# Mutating an antibody against a bacterial metal-binding protein

A glutamate follows a cysteine, a serine and an alanine in one loop of our target, a bacterial metal-binding protein. Charged groups like this are costly to bury unless a partner supplies hydrogen bonds.

Target sequence: MVHGHEVLHMMEGNNYSTKEGLVQAIISKFGPDERFYTCSAEGMTAEELVDFLEVRGKFMPSGNEDFTVDTTKICNH

Starting antibody Fv: VH: QVQLVQSGAEVKKPGASVKVSCKAFGYTFTRSIIHWVRQAPGQGLEWVGWINPYDGDTKYAQKFQGRVTMTRDTSISTAYMELSRLRSDDTAVYYCARLVAFESPSTPTVWGQGTMVTVSS VL: DIQMTQSPSSVSASVGDRVTIACRASQDISNYLNWYQQRPGKAPQLLIYAASKLASGVPSRFSGSGSGTDFTLTINSLQPEDFATYYCQQSFDLPLTFGGGTKLEIK

Every structure and effect described here is computed, not measured. Numbering runs sequentially along each chain. Each step mutates the best design so far, initially the starting antibody, which has no reliable placement on the target.

## Step 1: heavy-chain T107L and light-chain L94S

For the antibody in complex with the target, this pair is predicted to reduce affinity. CDR-H3 trades a hydroxyl for hydrophobic bulk while CDR-L3 does the reverse. Neither design docks convincingly, so contacts cannot explain the result, and we keep the starting sequence.

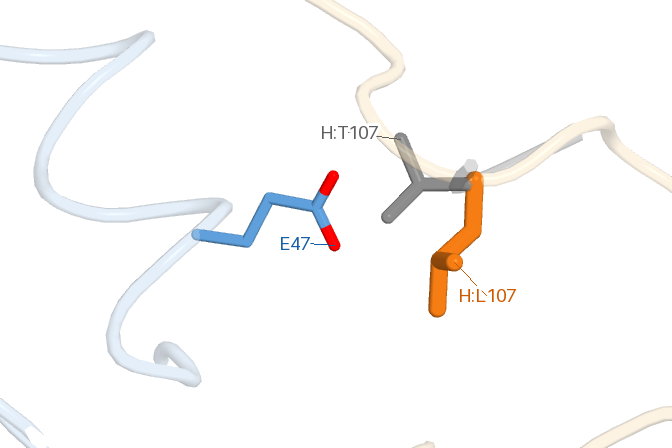
Heavy-chain T107L near target E47, with the old binder laid onto the new pose, the old side chain gray, the new one orange and the target blue. In every panel, a dashed line is a polar contact in that particular model; a bond that most other predictions lack is treated as absent in the text.

## Step 2: heavy-chain I33L and V100T

On a quick computed pass, these mutations seem to help binding. A credible pose emerges: L33 in CDR-H1 rests against target Y37 and E42, and its backbone hydrogen-bonds to E42. T100 in CDR-H3 only grazes that glutamate. Leucine's different branching may fit better, though neither mutation is tested alone. Both carry forward.

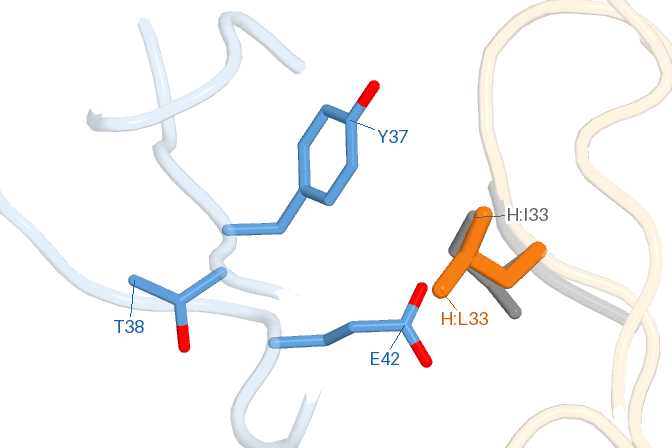
Heavy-chain I33L with target Y37, T38 and E42.

## Step 3: heavy-chain S104T and light-chain S91N

The computed result is much weaker binding. Beforehand, heavy-chain S104 brushes target R35 and the light-chain S91 backbone hydrogen-bonds to target S40. Afterwards, the pose is uncertain. Both side chains grow, but this step cannot separate their effects, and both are dropped.

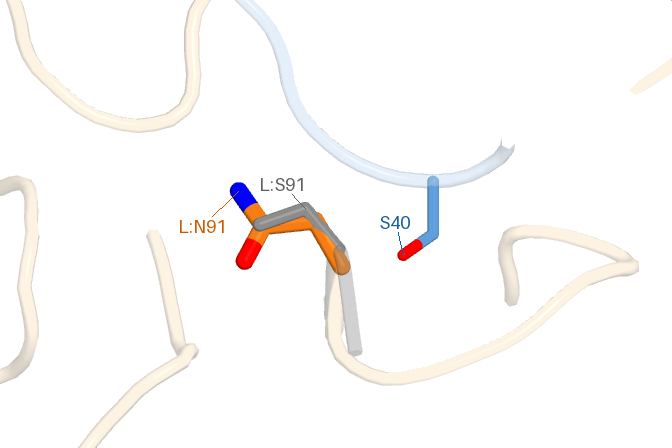
Light-chain S91N with target S40.

## Step 4: heavy-chain D57E

With D57E, predicted binding is roughly flat against the best design so far. Glutamate extends the same charge by one carbon, yet neither residue makes lasting target contact from this CDR-H2 position. Aspartate stays.

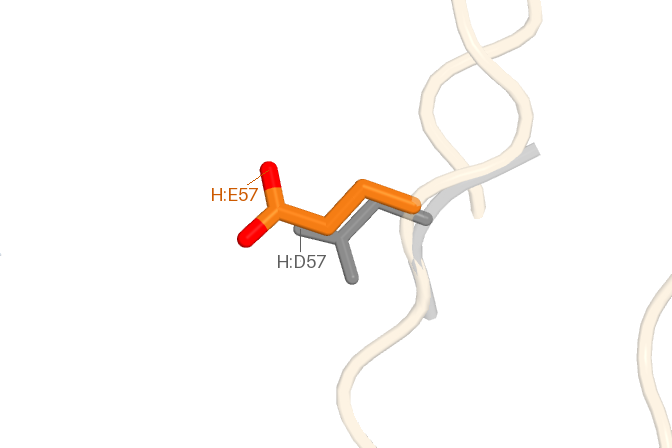
Heavy-chain D57E, with no target residue near enough to draw.

## Step 5: heavy-chain L33A, T100V and F102Y

The consequence of this trio is that modelled binding worsens sharply, and no clear pose remains. Alanine removes most of the side chain that met target Y37 and E42, while valine reverses an earlier mutation. In CDR-H3, F102 had lain against target M44 and E48, with a backbone-to-backbone hydrogen bond to E42. Lost packing or tyrosine's added hydroxyl could contribute. None is kept.

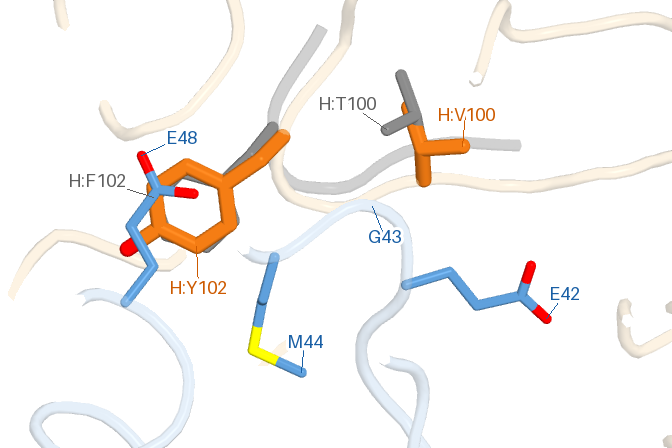
Heavy-chain F102Y and T100V with target E42, G43, M44 and E48.

## Step 6: heavy-chain F102L and S104N, light-chain F92I

This variant is predicted to be strongly affinity-reducing. F92 in CDR-L3 had covered target V55 and R56, its backbone bonding to target S40 and R56. Its ring and that of heavy-chain F102 both disappear, and the antibody no longer settles into place. Smaller side chains may cover these patches poorly, although S104N could also matter. We discard all three.

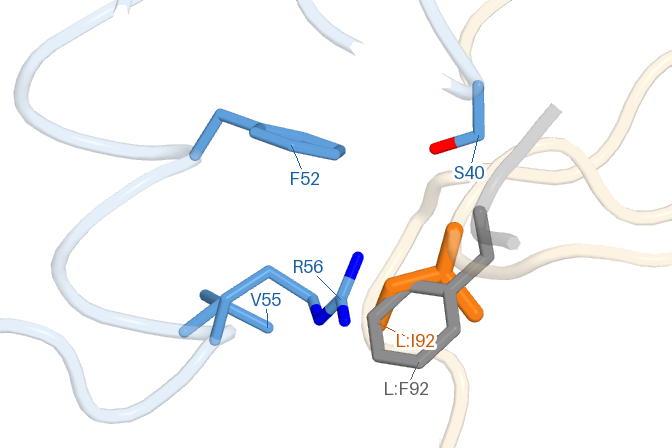
Light-chain F92I with target S40, F52, V55 and R56.

## Step 7: heavy-chain T107V

At first look, T107V seems binding-neutral in the prediction. Threonine sits against target R35 and G43. Similarly shaped valine keeps both and adds target M1, while heavy-chain K59 gains a hydrogen bond to target H77. The hydroxyl appears dispensable, but the new contacts bring no clear benefit, so threonine stays.

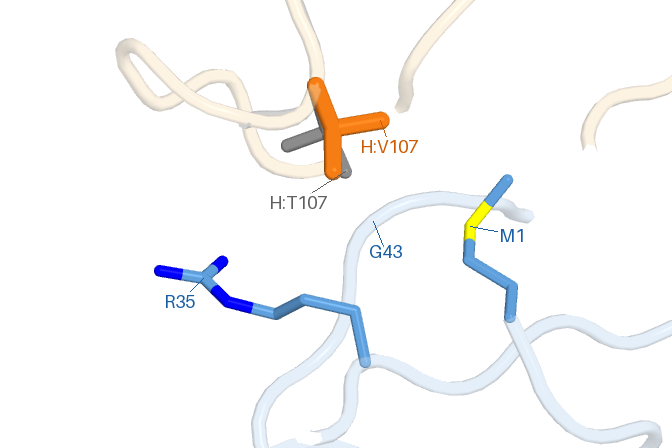
Heavy-chain T107V with target M1, R35 and G43.

## Step 8: light-chain Y32D and L94P

Computation gives far weaker binding for this pair, without a dependable pose. Y32 in CDR-L1 had leaned on target F52 and hydrogen-bonded to its backbone, while L94 in CDR-L3 met target C39 and S40. Aspartate may be repelled by target E48 and D51, and proline may distort its loop. Neither is retained.

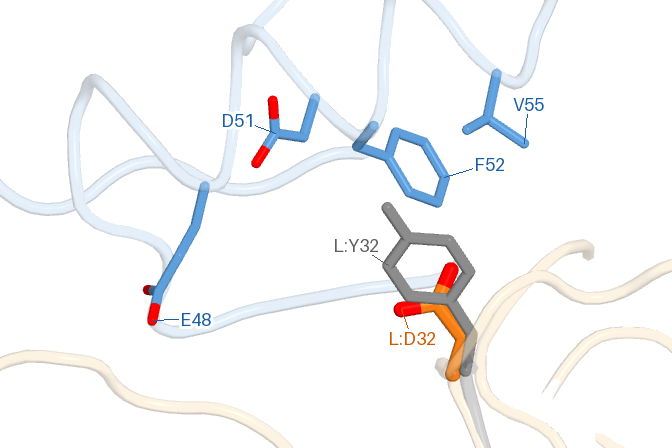
Light-chain Y32D, laid onto the earlier design's pose, with target E48, D51, F52 and V55.

## Step 9: heavy-chain R31K and D57E

These mutations leave predicted binding about level with the best design so far. Both conserve charge. In CDR-H1, R31 skims target M1, and K31 skims M1 and E42. Heavy-chain E57 just reaches target H77, which heavy-chain K59 now packs against and hydrogen-bonds to. Heavy-chain F102 loses its backbone bond to target E42, perhaps offsetting those gains. We keep neither mutation.

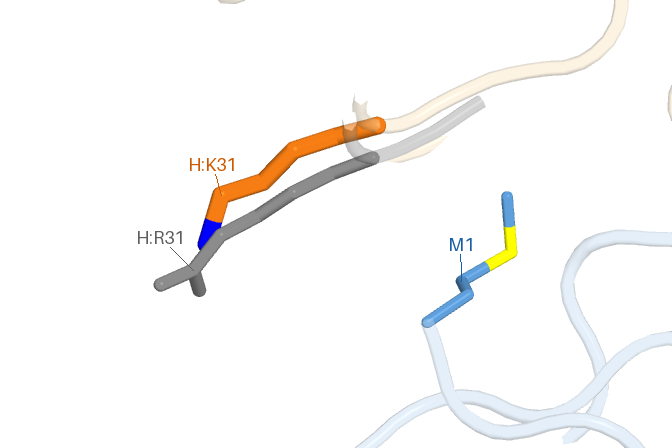
Heavy-chain R31K with target M1.

## Step 10: heavy-chain S104T and light-chain L94A

For this pair, expected binding worsens greatly, and the placement becomes unreliable. Alanine shortens the side chain touching target C39 and S40, while threonine adds a branch beside the CDR-H3 backbone. S104T also features in step 3, making it a suspect, though an unproven one. Both are dropped.

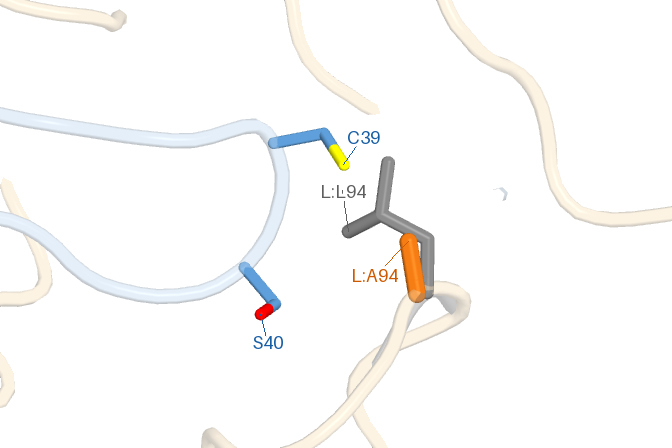
Light-chain L94A with target C39 and S40.

## Step 11: heavy-chain T107N, light-chain I29V and L94A

In the modelled complex, this combination is affinity-enhancing. Heavy-chain N107 exchanges packing against target R35 and G43 for a hydrogen bond to the G43 backbone, an accessible partner because glycine has no side chain. Light-chain A94 still meets target C39 but no longer S40, which gains a bond from the light-chain D93 backbone. Light-chain position 29 makes no persistent contact either way.

Heavy-chain L33 and W50 gain packing against target M1 and Y37 respectively, while heavy-chain A101 loses its packing against target A41, and F102 its backbone bond to target E42. All three mutations carry forward and share the credit. L94A is evidently tolerable in this company.

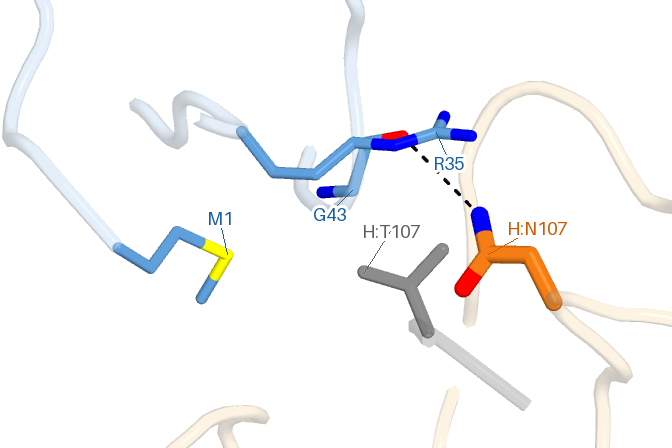
Heavy-chain T107N with target M1, R35 and G43.

## Step 12: heavy-chain F102P and light-chain A94L

A quick read of the prediction suggests that these mutations hurt binding badly, leaving the pose unresolved. Proline removes the ring that met target M44 and E48 and constrains the CDR-H3 backbone. Leucine, replacing alanine beside target C39, was accommodated earlier, so proline seems the likelier cause. Neither is kept.

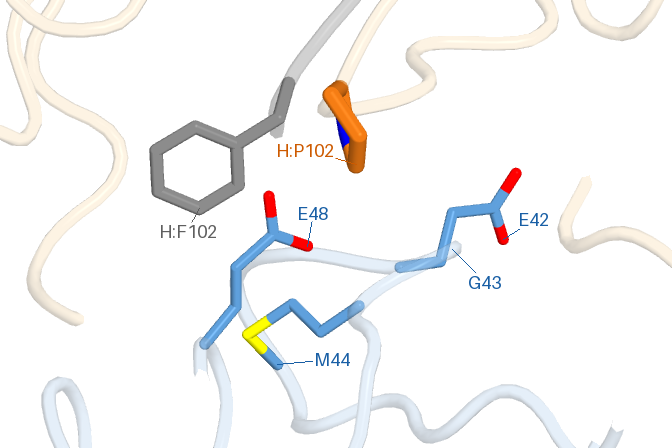
Heavy-chain F102P with target E42, G43, M44 and E48.

## Step 13: heavy-chain D57E and light-chain S91N

With this pair, predicted binding is up on the best design so far. Heavy-chain D57 only brushes target Y37, whereas the longer E57 hydrogen-bonds to it. Light-chain N91 preserves the backbone bond to target S40, and heavy-chain A101 regains target A41. D57E was neutral in step 4, so any benefit from its reach probably depends on the surrounding mutations. Both carry forward.

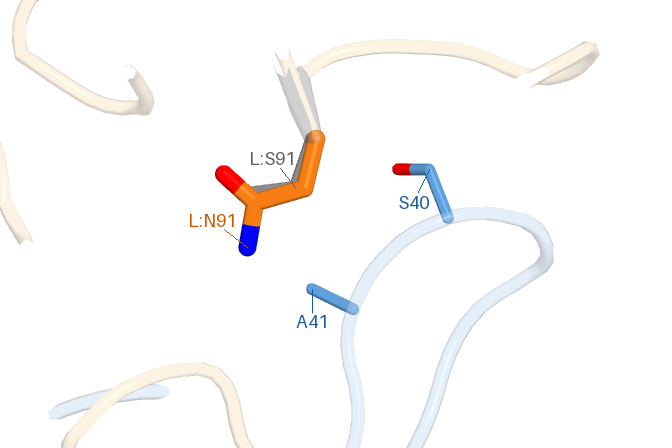
Light-chain S91N with target S40 and A41.

## Step 14: heavy-chain S106T

Computed binding for S106T is much weaker. Neither residue consistently touches the target, although light-chain Y32 loses its packing against target V55. The contacts hardly explain so large an effect, but the added methyl may disturb the shape of CDR-H3. Serine stays.

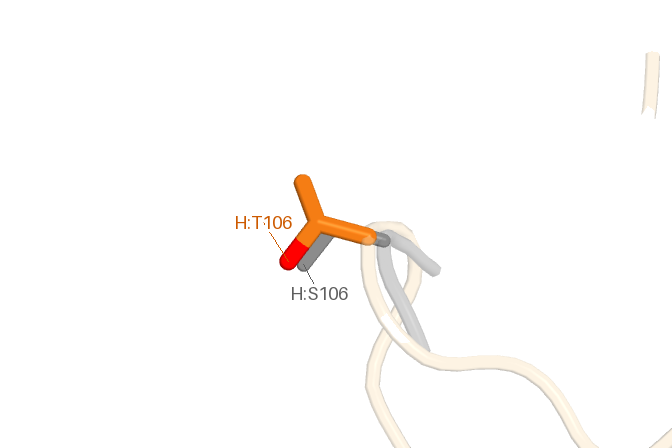
Heavy-chain S106T, with no target residue near enough to draw.

## Step 15: heavy-chain E57H and light-chain L96H

The predicted consequence of these histidines is that binding worsens steeply, with no trustworthy pose. They replace the glutamate bonded to target Y37 and the CDR-L3 leucine nestled against target S40. A rigid, polar ring may be a poor substitute in either place. Both are discarded.

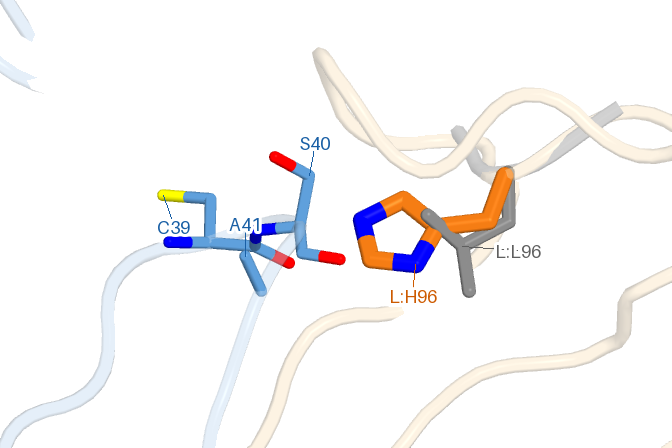
Light-chain L96H, laid onto the earlier design's pose, with target C39, S40 and A41.

## Step 16: heavy-chain Y54D

For the antibody in complex, Y54D is predicted to enhance affinity. Neither tyrosine nor aspartate holds a target contact at this CDR-H2 position, but the backbone of heavy-chain L99 gains a hydrogen bond to target E42. The benefit is presumably indirect, perhaps a small shift in how the loops sit. The mutation is kept.

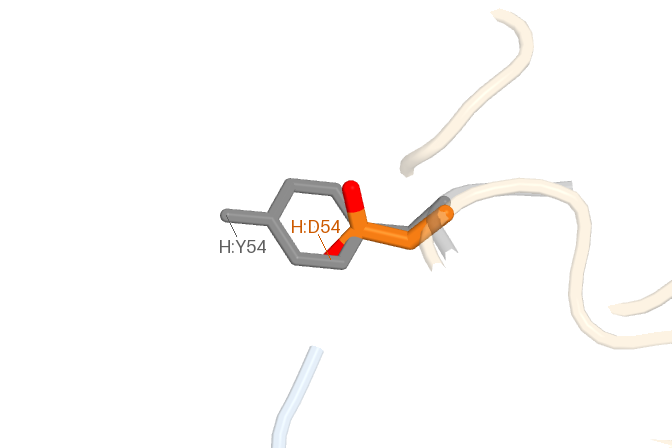
Heavy-chain Y54D, with no target residue near enough to draw.

## The resulting antibody

The best design overall carries heavy-chain I33L, Y54D, D57E, V100T and T107N with light-chain I29V, S91N and L94A. It is predicted to bind far better than the starting antibody, through a confidently modelled interface.

Final sequence: VH: QVQLVQSGAEVKKPGASVKVSCKAFGYTFTRSLIHWVRQAPGQGLEWVGWINPDDGETKYAQKFQGRVTMTRDTSISTAYMELSRLRSDDTAVYYCARLTAFESPSNPTVWGQGTMVTVSS VL: DIQMTQSPSSVSASVGDRVTIACRASQDVSNYLNWYQQRPGKAPQLLIYAASKLASGVPSRFSGSGSGTDFTLTINSLQPEDFATYYCQQNFDAPLTFGGGTKLEIK

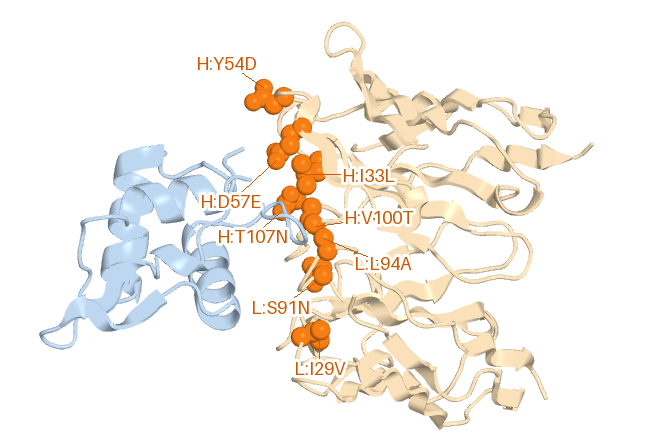
The whole final complex, with the target pale blue, the antibody pale orange and side chains that differ from the start as orange spheres.

## What this target wants from a binder

The predictions favor surrounding target E42 with hydrogen bonds, here from the heavy-chain S32 and H35 side chains and the L33, L99 and A101 backbones. Target Y37 takes hydrophobic packing from heavy-chain L33 and W50, and polar partners in N52 and E57. In CDR-H3, the favored design offers aromatic F102 to target M44 and E48, and the N107 amide to target G43.

On the light chain, aromatic Y32 and F92 cover the target helix at F52, V55 and R56, while acidic D93 forms a salt bridge with target R56. The backbone of light-chain residues 91 to 93 holds target S40, with nonpolar A94 and L96 against target C39 and S40.

The predictions argue against replacing those aromatics, putting proline into the contacting loops, introducing histidine at heavy-chain 57 and light-chain 96, or enlarging heavy-chain S104, although all that evidence comes from combined mutations. The clearest single warning is heavy-chain S106T: even without steady target contact, that position favors the smaller serine.